# Substitutions in a minibinder against a RusA family endodeoxyribonuclease

The binder covered a stretch of β-sheet on a RusA family crossover junction endodeoxyribonuclease, along with an adjoining loop and the edge of a helix. This surface offered hydrophobic side chains on the strands and the loop, with charged groups nearby.

Target sequence: MSNNEISFFIPLKKVPTTTHQMKRVAIQKGKPVFYEDEKLKSVRSLFVGHLAKYAPKEKLKGAIQLHVMWLFKETKKNKSGDFKITKPDTDNLNKLLKDCMTTCKFWNDDAQVAVEHIEKRYNDIPGILITINQLGGNDDPNQA

Starting binder, 78 residues: QEEFSESEMDLLAEIVNLKLKLQRAVAAGAGPKVARKAAKKRAKLLKKMKKFKDSSKSFKKLIAKIMKKVQAAIKKLQ

The predicted pose of the binder on its target:
Amino acid sequence: MSNNEISFFIPLKKVPTTTHQMKRVAIQKGKPVFYEDEKLKSVRSLFVGHLAKYAPKEKLKGAIQLHVMWLFKETKKNKSGDFKITKPDTDNLNKLLKDCMTTCKFWNDDAQVAVEHIEKRYNDIPGILITINQLGGNDDPNQA
Amino acid sequence: QEEFSESEMDLLAEIVNLKLKLQRAVAAGAGPKVARKAAKKRAKLLKKMKKFKDSSKSFKKLIAKIMKKVQAAIKKLQ
Repeated sequence: MSNNEISFFIPLKKVPTTTHQMKRVAIQKGKPVFYEDEKLKSVRSLFVGHLAKYAPKEKLKGAIQLHVMWLFKETKKNKSGDFKITKPDTDNLNKLLKDCMTTCKFWNDDAQVAVEHIEKRYNDIPGILITINQLGGNDDPNQA
Repeated sequence: QEEFSESEMDLLAEIVNLKLKLQRAVAAGAGPKVARKAAKKRAKLLKKMKKFKDSSKSFKKLIAKIMKKVQAAIKKLQ
């Protein structure tokens, strides 16, 4: 295994399907106010709880390549390795995950994720496979 | 369905991570050096599994099934 790679699997009983930013609207003083749904807050707490123990001792610097495989529980019709081609959308899933990883201090800002690969598949064990590589190998005089 | 303890889930996570990484390595055409490193990791996990001898039959069957897939992937890399 590469020494520059961080990779770990988070087993989940069920991968959340309500990961779209579900913001509710209320009217305060004649203006709309957006706030986060309780279900979405619950999913954030779940992800943060699992991610915290994998956070690097020091925040990752520079450009990051992130590969995330979302693994949903097999069904009779959908077997391990098959692509999942139904909701939720990959971008919504990863947006929430990256927000949570930022909260857990994996990096300063998820904007550092310069290369992103996202998969949705079925697996016998549902969960999230996360693989992180710091991009390097170029002579960059600004890297610390 | 069946709930596993935090320590059981930690072991399961390590085993599944190894399985998935090996499946990628097989697909990428990796060779014997990766196989040797994976065999060492498998041996360590087998020792850890001994600490779970009192776990449920279903948990023990599950981790054994996944470890068989790990061994099969190691053989493909050799």

All structures and effects on binding described here came from computation, and none was measured.

In the starting model, binder helix 1 lay across the sheet. Its M9 and A13 rested on target P11, while its V16 and L20 shared target F9. Binder helix 3 met the loop carrying target D124 and I125. Each round tested a substitution in the best design so far, called the parent.

## Round 1: D to Y at position 10

Changing D to Y at position 10 was predicted to be harmful. In the parent, this helix 1 aspartate formed a salt bridge with target K53, which a neutral tyrosine cannot reproduce. Losing the charge pair was a plausible cause, although the variant could not be placed reliably on the target.

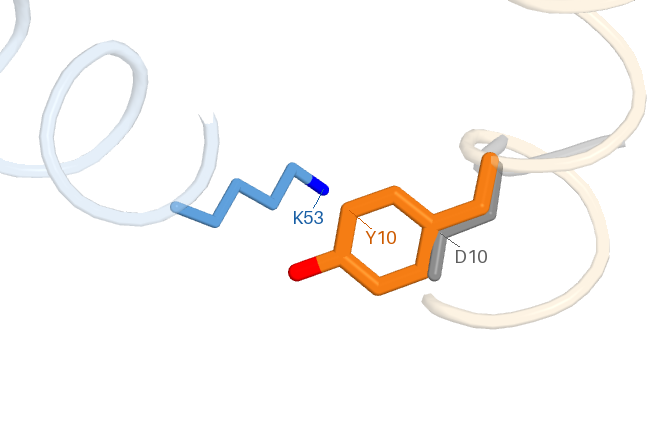
D to Y at position 10, overlaid on the parent's pose, with the old side chain in gray, the new one in orange and target K53 in blue. The close-ups each come from a single predicted structure, whose polar contacts are dashed; the text counts only contacts that most of the models share.

## Round 2: K to M at position 19

The variant with K to M at position 19 scored below the parent. The lysine had reached from helix 1 to pair with target D124, and methionine offered similar length without the charge. That pairing may have mattered in this parent, but the variant's position was too uncertain to show what methionine did.

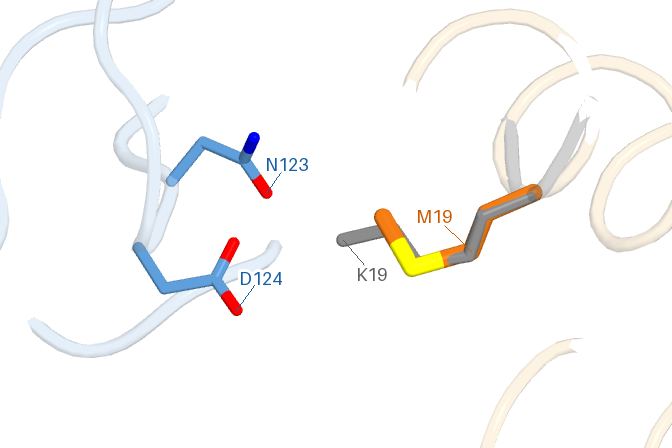
K to M at position 19, superimposed on the parent's pose beside target N123 and D124.

## Round 3: K to L at position 21

K to L at position 21 was predicted to be very helpful. The helix 1 lysine had made a salt bridge with target E5 and leaned against target S7. Leucine gave up the bridge, kept S7 and touched target M1, while binder V16 lost contact with target I125. A compact, helix-favoring hydrophobic residue seemed to suit this spot better than a flexible charged one. This variant became the parent.

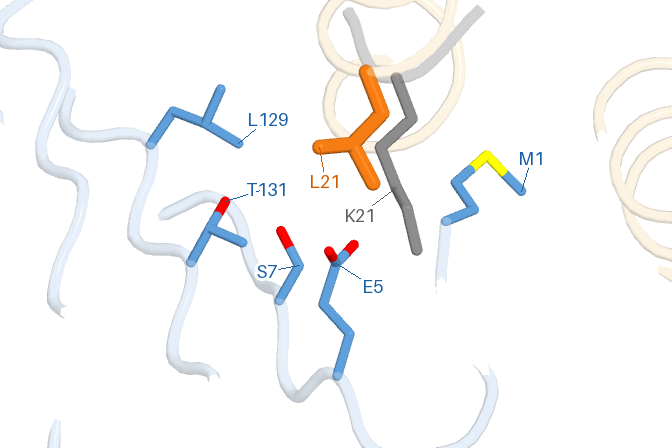
K to L at position 21, with target M1, E5, S7, L129 and T131.

## Round 4: A to I at position 38

With A to I at position 38, the design scored far below the parent. Neither side chain at this helix 2 site made a persistent contact with the target, so the interface did not explain the drop. The larger, β-branched isoleucine might have disturbed the binder's own helical packing.

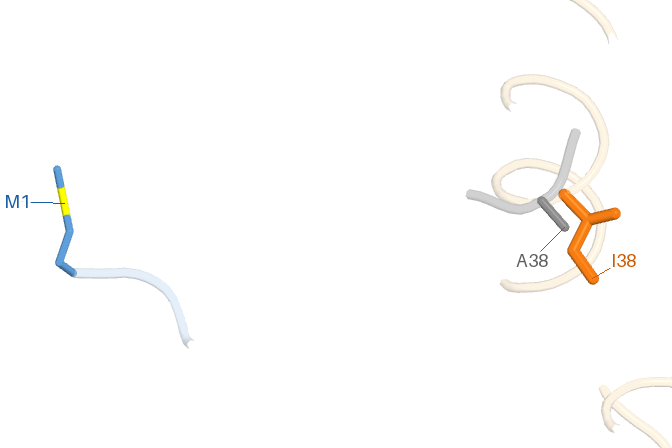
A to I at position 38, shown with target M1.

## Round 5: E to N at position 3

E to N at position 3 was predicted to be harmless, but brought no clear gain and was not kept. The glutamate, in a loop near the binder's N terminus, only grazed target K13, and asparagine found no lasting partner. Binder V16 regained its contact with target I125 without evident benefit.

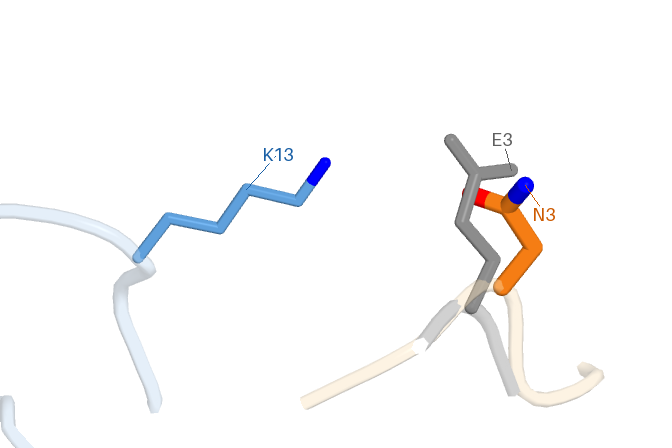
E to N at position 3, shown with target K13.

## Round 6: K to P at position 37

Substituting K to P at position 37 left the design about level with the parent, which was retained. A hydrogen bond from the helix 2 lysine to the backbone of target M1 disappeared, and proline made no stable contact in its place. Proline often disrupts helices, yet neither that tendency nor the lost bond appeared costly here.

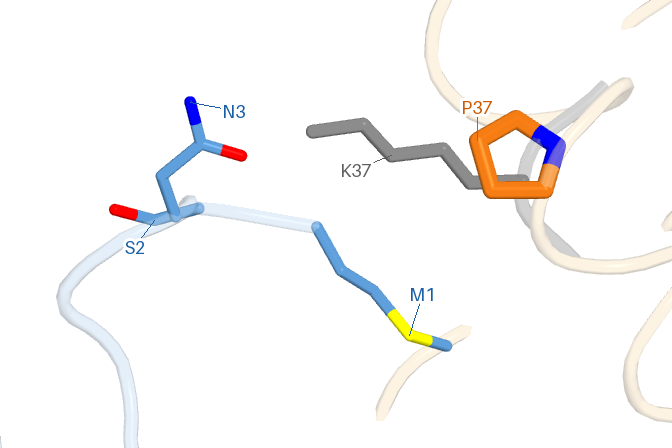
K to P at position 37, with target M1, S2 and N3.

## Round 7: A to W at position 13

A to W at position 13 was predicted to be very harmful. Alanine had sat on the binding face of helix 1 with its methyl group against target P11. The tryptophan variant gave no dependable binding arrangement. Most likely the helix approached the sheet too closely here to make room for an indole ring.

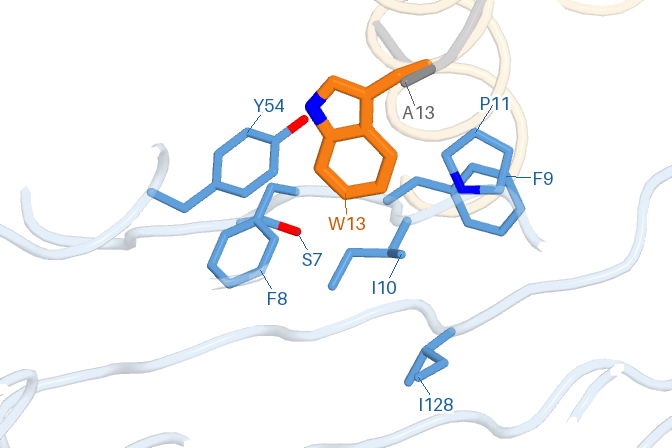
A to W at position 13, laid onto the parent's pose among target F8, F9, I10, P11 and Y54.

## Round 8: N to L at position 17

The design carrying N to L at position 17 scored above the parent and replaced it. On helix 1, asparagine had hydrogen-bonded to target S7 and touched target F8. Leucine lay against both and extended to target F9, suggesting that nonpolar coverage of this strand was worth more than the hydrogen bond. Elsewhere, binder V16 recovered target I125, and binder K19 gained a hydrogen bond to target N123.

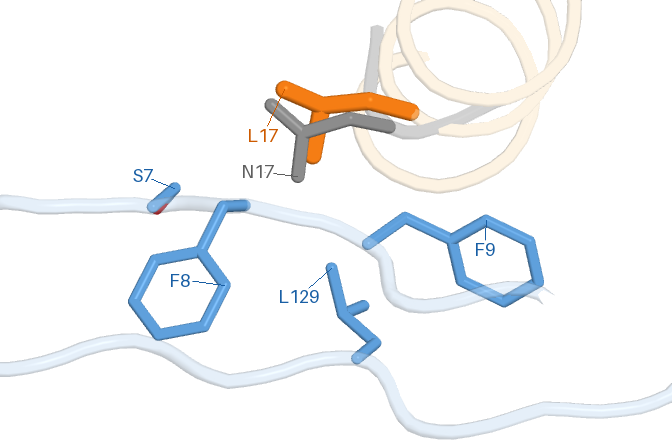
N to L at position 17, with target S7, F8, F9 and L129.

## Round 9: V to L at position 16

V to L at position 16 scored far below the parent. Leucine met the same target residues from helix 1 as valine had, F9 and I125, but binder I66 on helix 3 lost its contact with I125. Leucine's wider, forked end may have crowded the place where the two helices converged on the target loop.

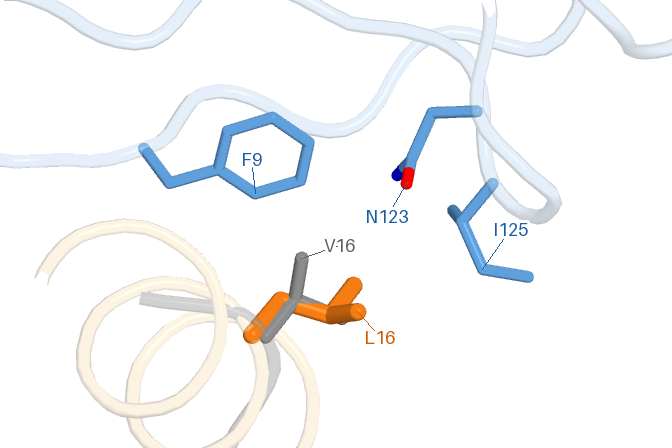
V to L at position 16, with target F9, N123 and I125.

## Round 10: I to Q at position 66

Changing I to Q at position 66 was predicted to be helpful, and the substitution was carried forward. Glutamine preserved the contact that isoleucine had made from helix 3 with target I125 and added a hydrogen bond to target D124, although binder K19 lost its bond to target N123. A nonpolar stem with an amide tip was probably a good match for a loop presenting hydrophobic and acidic residues side by side.

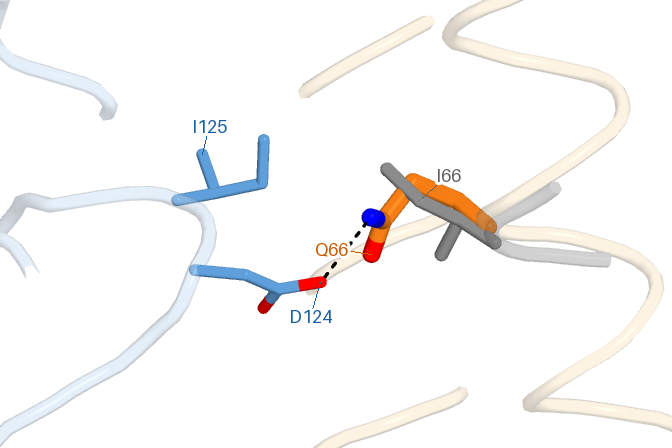
I to Q at position 66, beside target D124 and I125.

## Round 11: V to Q at position 16

V to Q at position 16 was predicted to be harmless, with no advantage to displace the parent. Glutamine kept valine's contacts with target F9 and I125 and hydrogen-bonded to target N123. That gain was perhaps offset as binder L17 lost target F9 and binder L21 lost target S7. Since the longer glutamine was tolerated, leucine's difficulty here seemed to involve shape more than length.

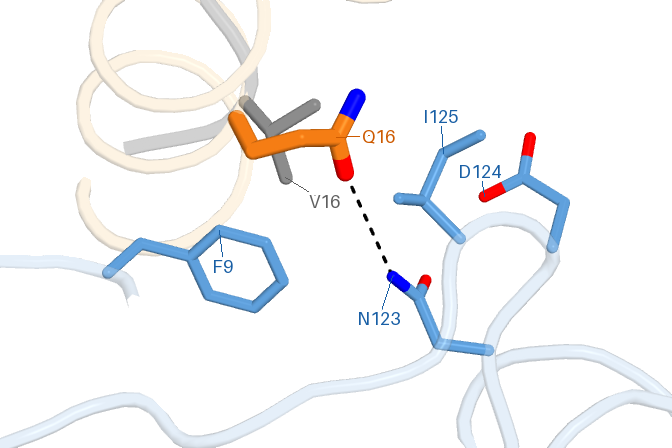
V to Q at position 16, with target F9, N123, D124 and I125.

## Round 12: L to W at position 20

After L to W at position 20, the design scored far below the parent. This helix 1 leucine had nestled among target F9, L71 and L129. Tryptophan kept the latter two but left F9, reaching target M69 and N123. Binder L17 also lost target F9, binder L21 lost target S7, and binder R24 lost a hydrogen bond to target T131. The large ring probably unseated this stretch of helix.

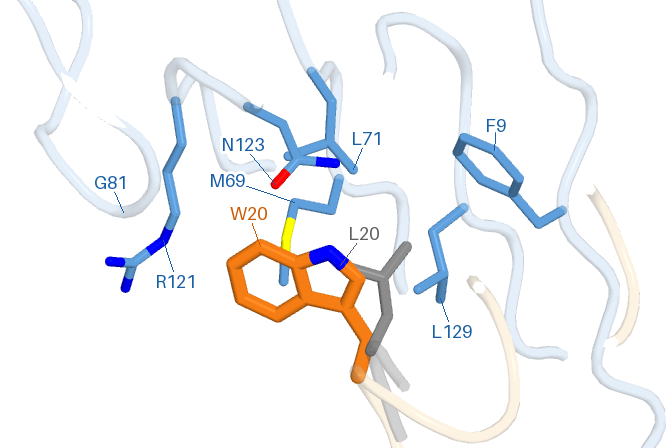
L to W at position 20, among target F9, M69, L71, N123 and L129.

## Round 13: E to G at position 3

E to G at position 3 scored about the same as the parent and was not adopted. Glycine removed the glancing contact between this binder loop and target K13. Together with the asparagine result, this suggested that the glutamate contributed little to predicted binding.

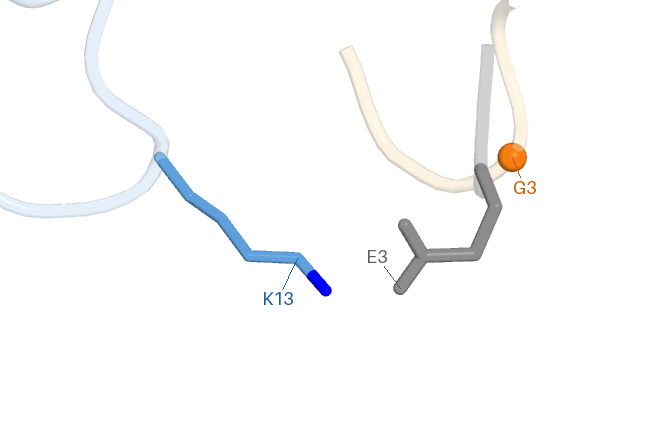
E to G at position 3, shown with target K13.

## Round 14: V to T at position 16

Exchanging V to T at position 16 was predicted to be harmless, and the parent stayed as it was. Threonine has nearly the same β-branched shape as valine, and it maintained the contacts with target F9 and I125. Its hydroxyl carried no apparent penalty, again pointing to fit as more important here than hydrophobicity.

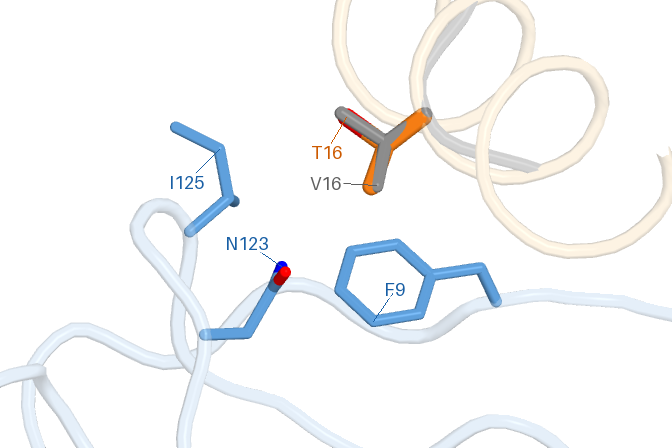
V to T at position 16, with target F9, N123 and I125.

## Round 15: K to Y at position 19

The variant with K to Y at position 19 scored roughly level with the parent, so lysine remained. The salt bridge to target D124 was gone, and tyrosine made no consistent target contact. The bridge was thus apparently dispensable here, despite the earlier drop with methionine. Binder Q66, which now also engaged D124, may have compensated, but both the parent and the replacement differed between those rounds.

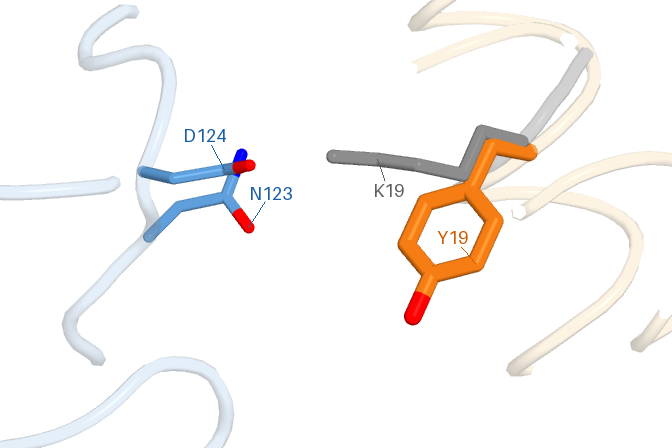
K to Y at position 19, shown with target N123 and D124.

## Round 16: L to R at position 17

L to R at position 17 was predicted to be harmful. Arginine still touched target S7 and F8 and hydrogen-bonded to the side chain and backbone of S7, but gave up leucine's contact with target F9. Binder A13 picked up F9, binder L21 lost S7, and binder R24 traded its hydrogen bond to target T131 for a salt bridge with target E119. As with asparagine, polar bonding seemed a poor exchange for leucine's packing.

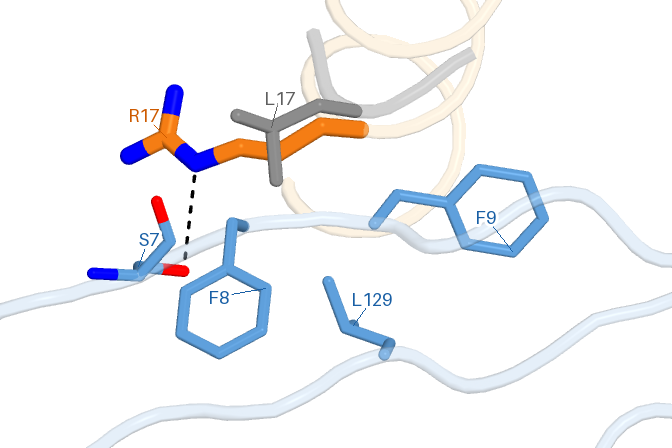
L to R at position 17, with target S7, F8, F9 and L129.

## The best design

The best design emerged in round 10 and combined K to L at position 21, N to L at position 17 and I to Q at position 66. It scored far above the start, and its interface was predicted with confidence.

Final binder sequence: QEEFSESEMDLLAEIVLLKLLLQRAVAAGAGPKVARKAAKKRAKLLKKMKKFKDSSKSFKKLIAKQMKKVQAAIKKLQ

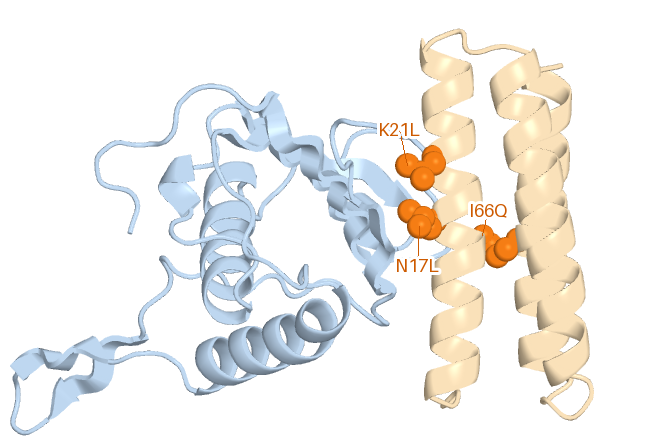
The final complex, with the target in pale blue, the binder in pale orange and the substituted binder side chains L17, L21 and Q66 as orange spheres.

## What this target wants from a binder

The predictions favored a helix presenting medium-sized hydrophobic side chains to the sheet: leucine at binder position 17 over target S7, F8 and F9, at 20 against target F9, L71 and L129, and at 21 beside target S7. They favored small alanine at 13 against target P11, and accepted valine, threonine or glutamine at 16, between target F9 and I125. At 66, they preferred glutamine, which combined packing against target I125 with a hydrogen bond to target D124.

Around this center, the models supported keeping binder D10 opposite target K53, whereas the need for binder K19 was less certain. Binder M9, R24, L62 and K69 also contacted the target but were never varied. Positions 3 and 37 tolerated the substitutions tried.

The predictions argued most strongly against tryptophan at 13 or 20, leucine at 16 and isoleucine at 38, away from the interface. They also disfavored lysine at 21 and asparagine or arginine at 17, even though these formed salt bridges or hydrogen bonds. Overall, they favored close nonpolar packing over the strands, with polar partners for the charged residues at the rim.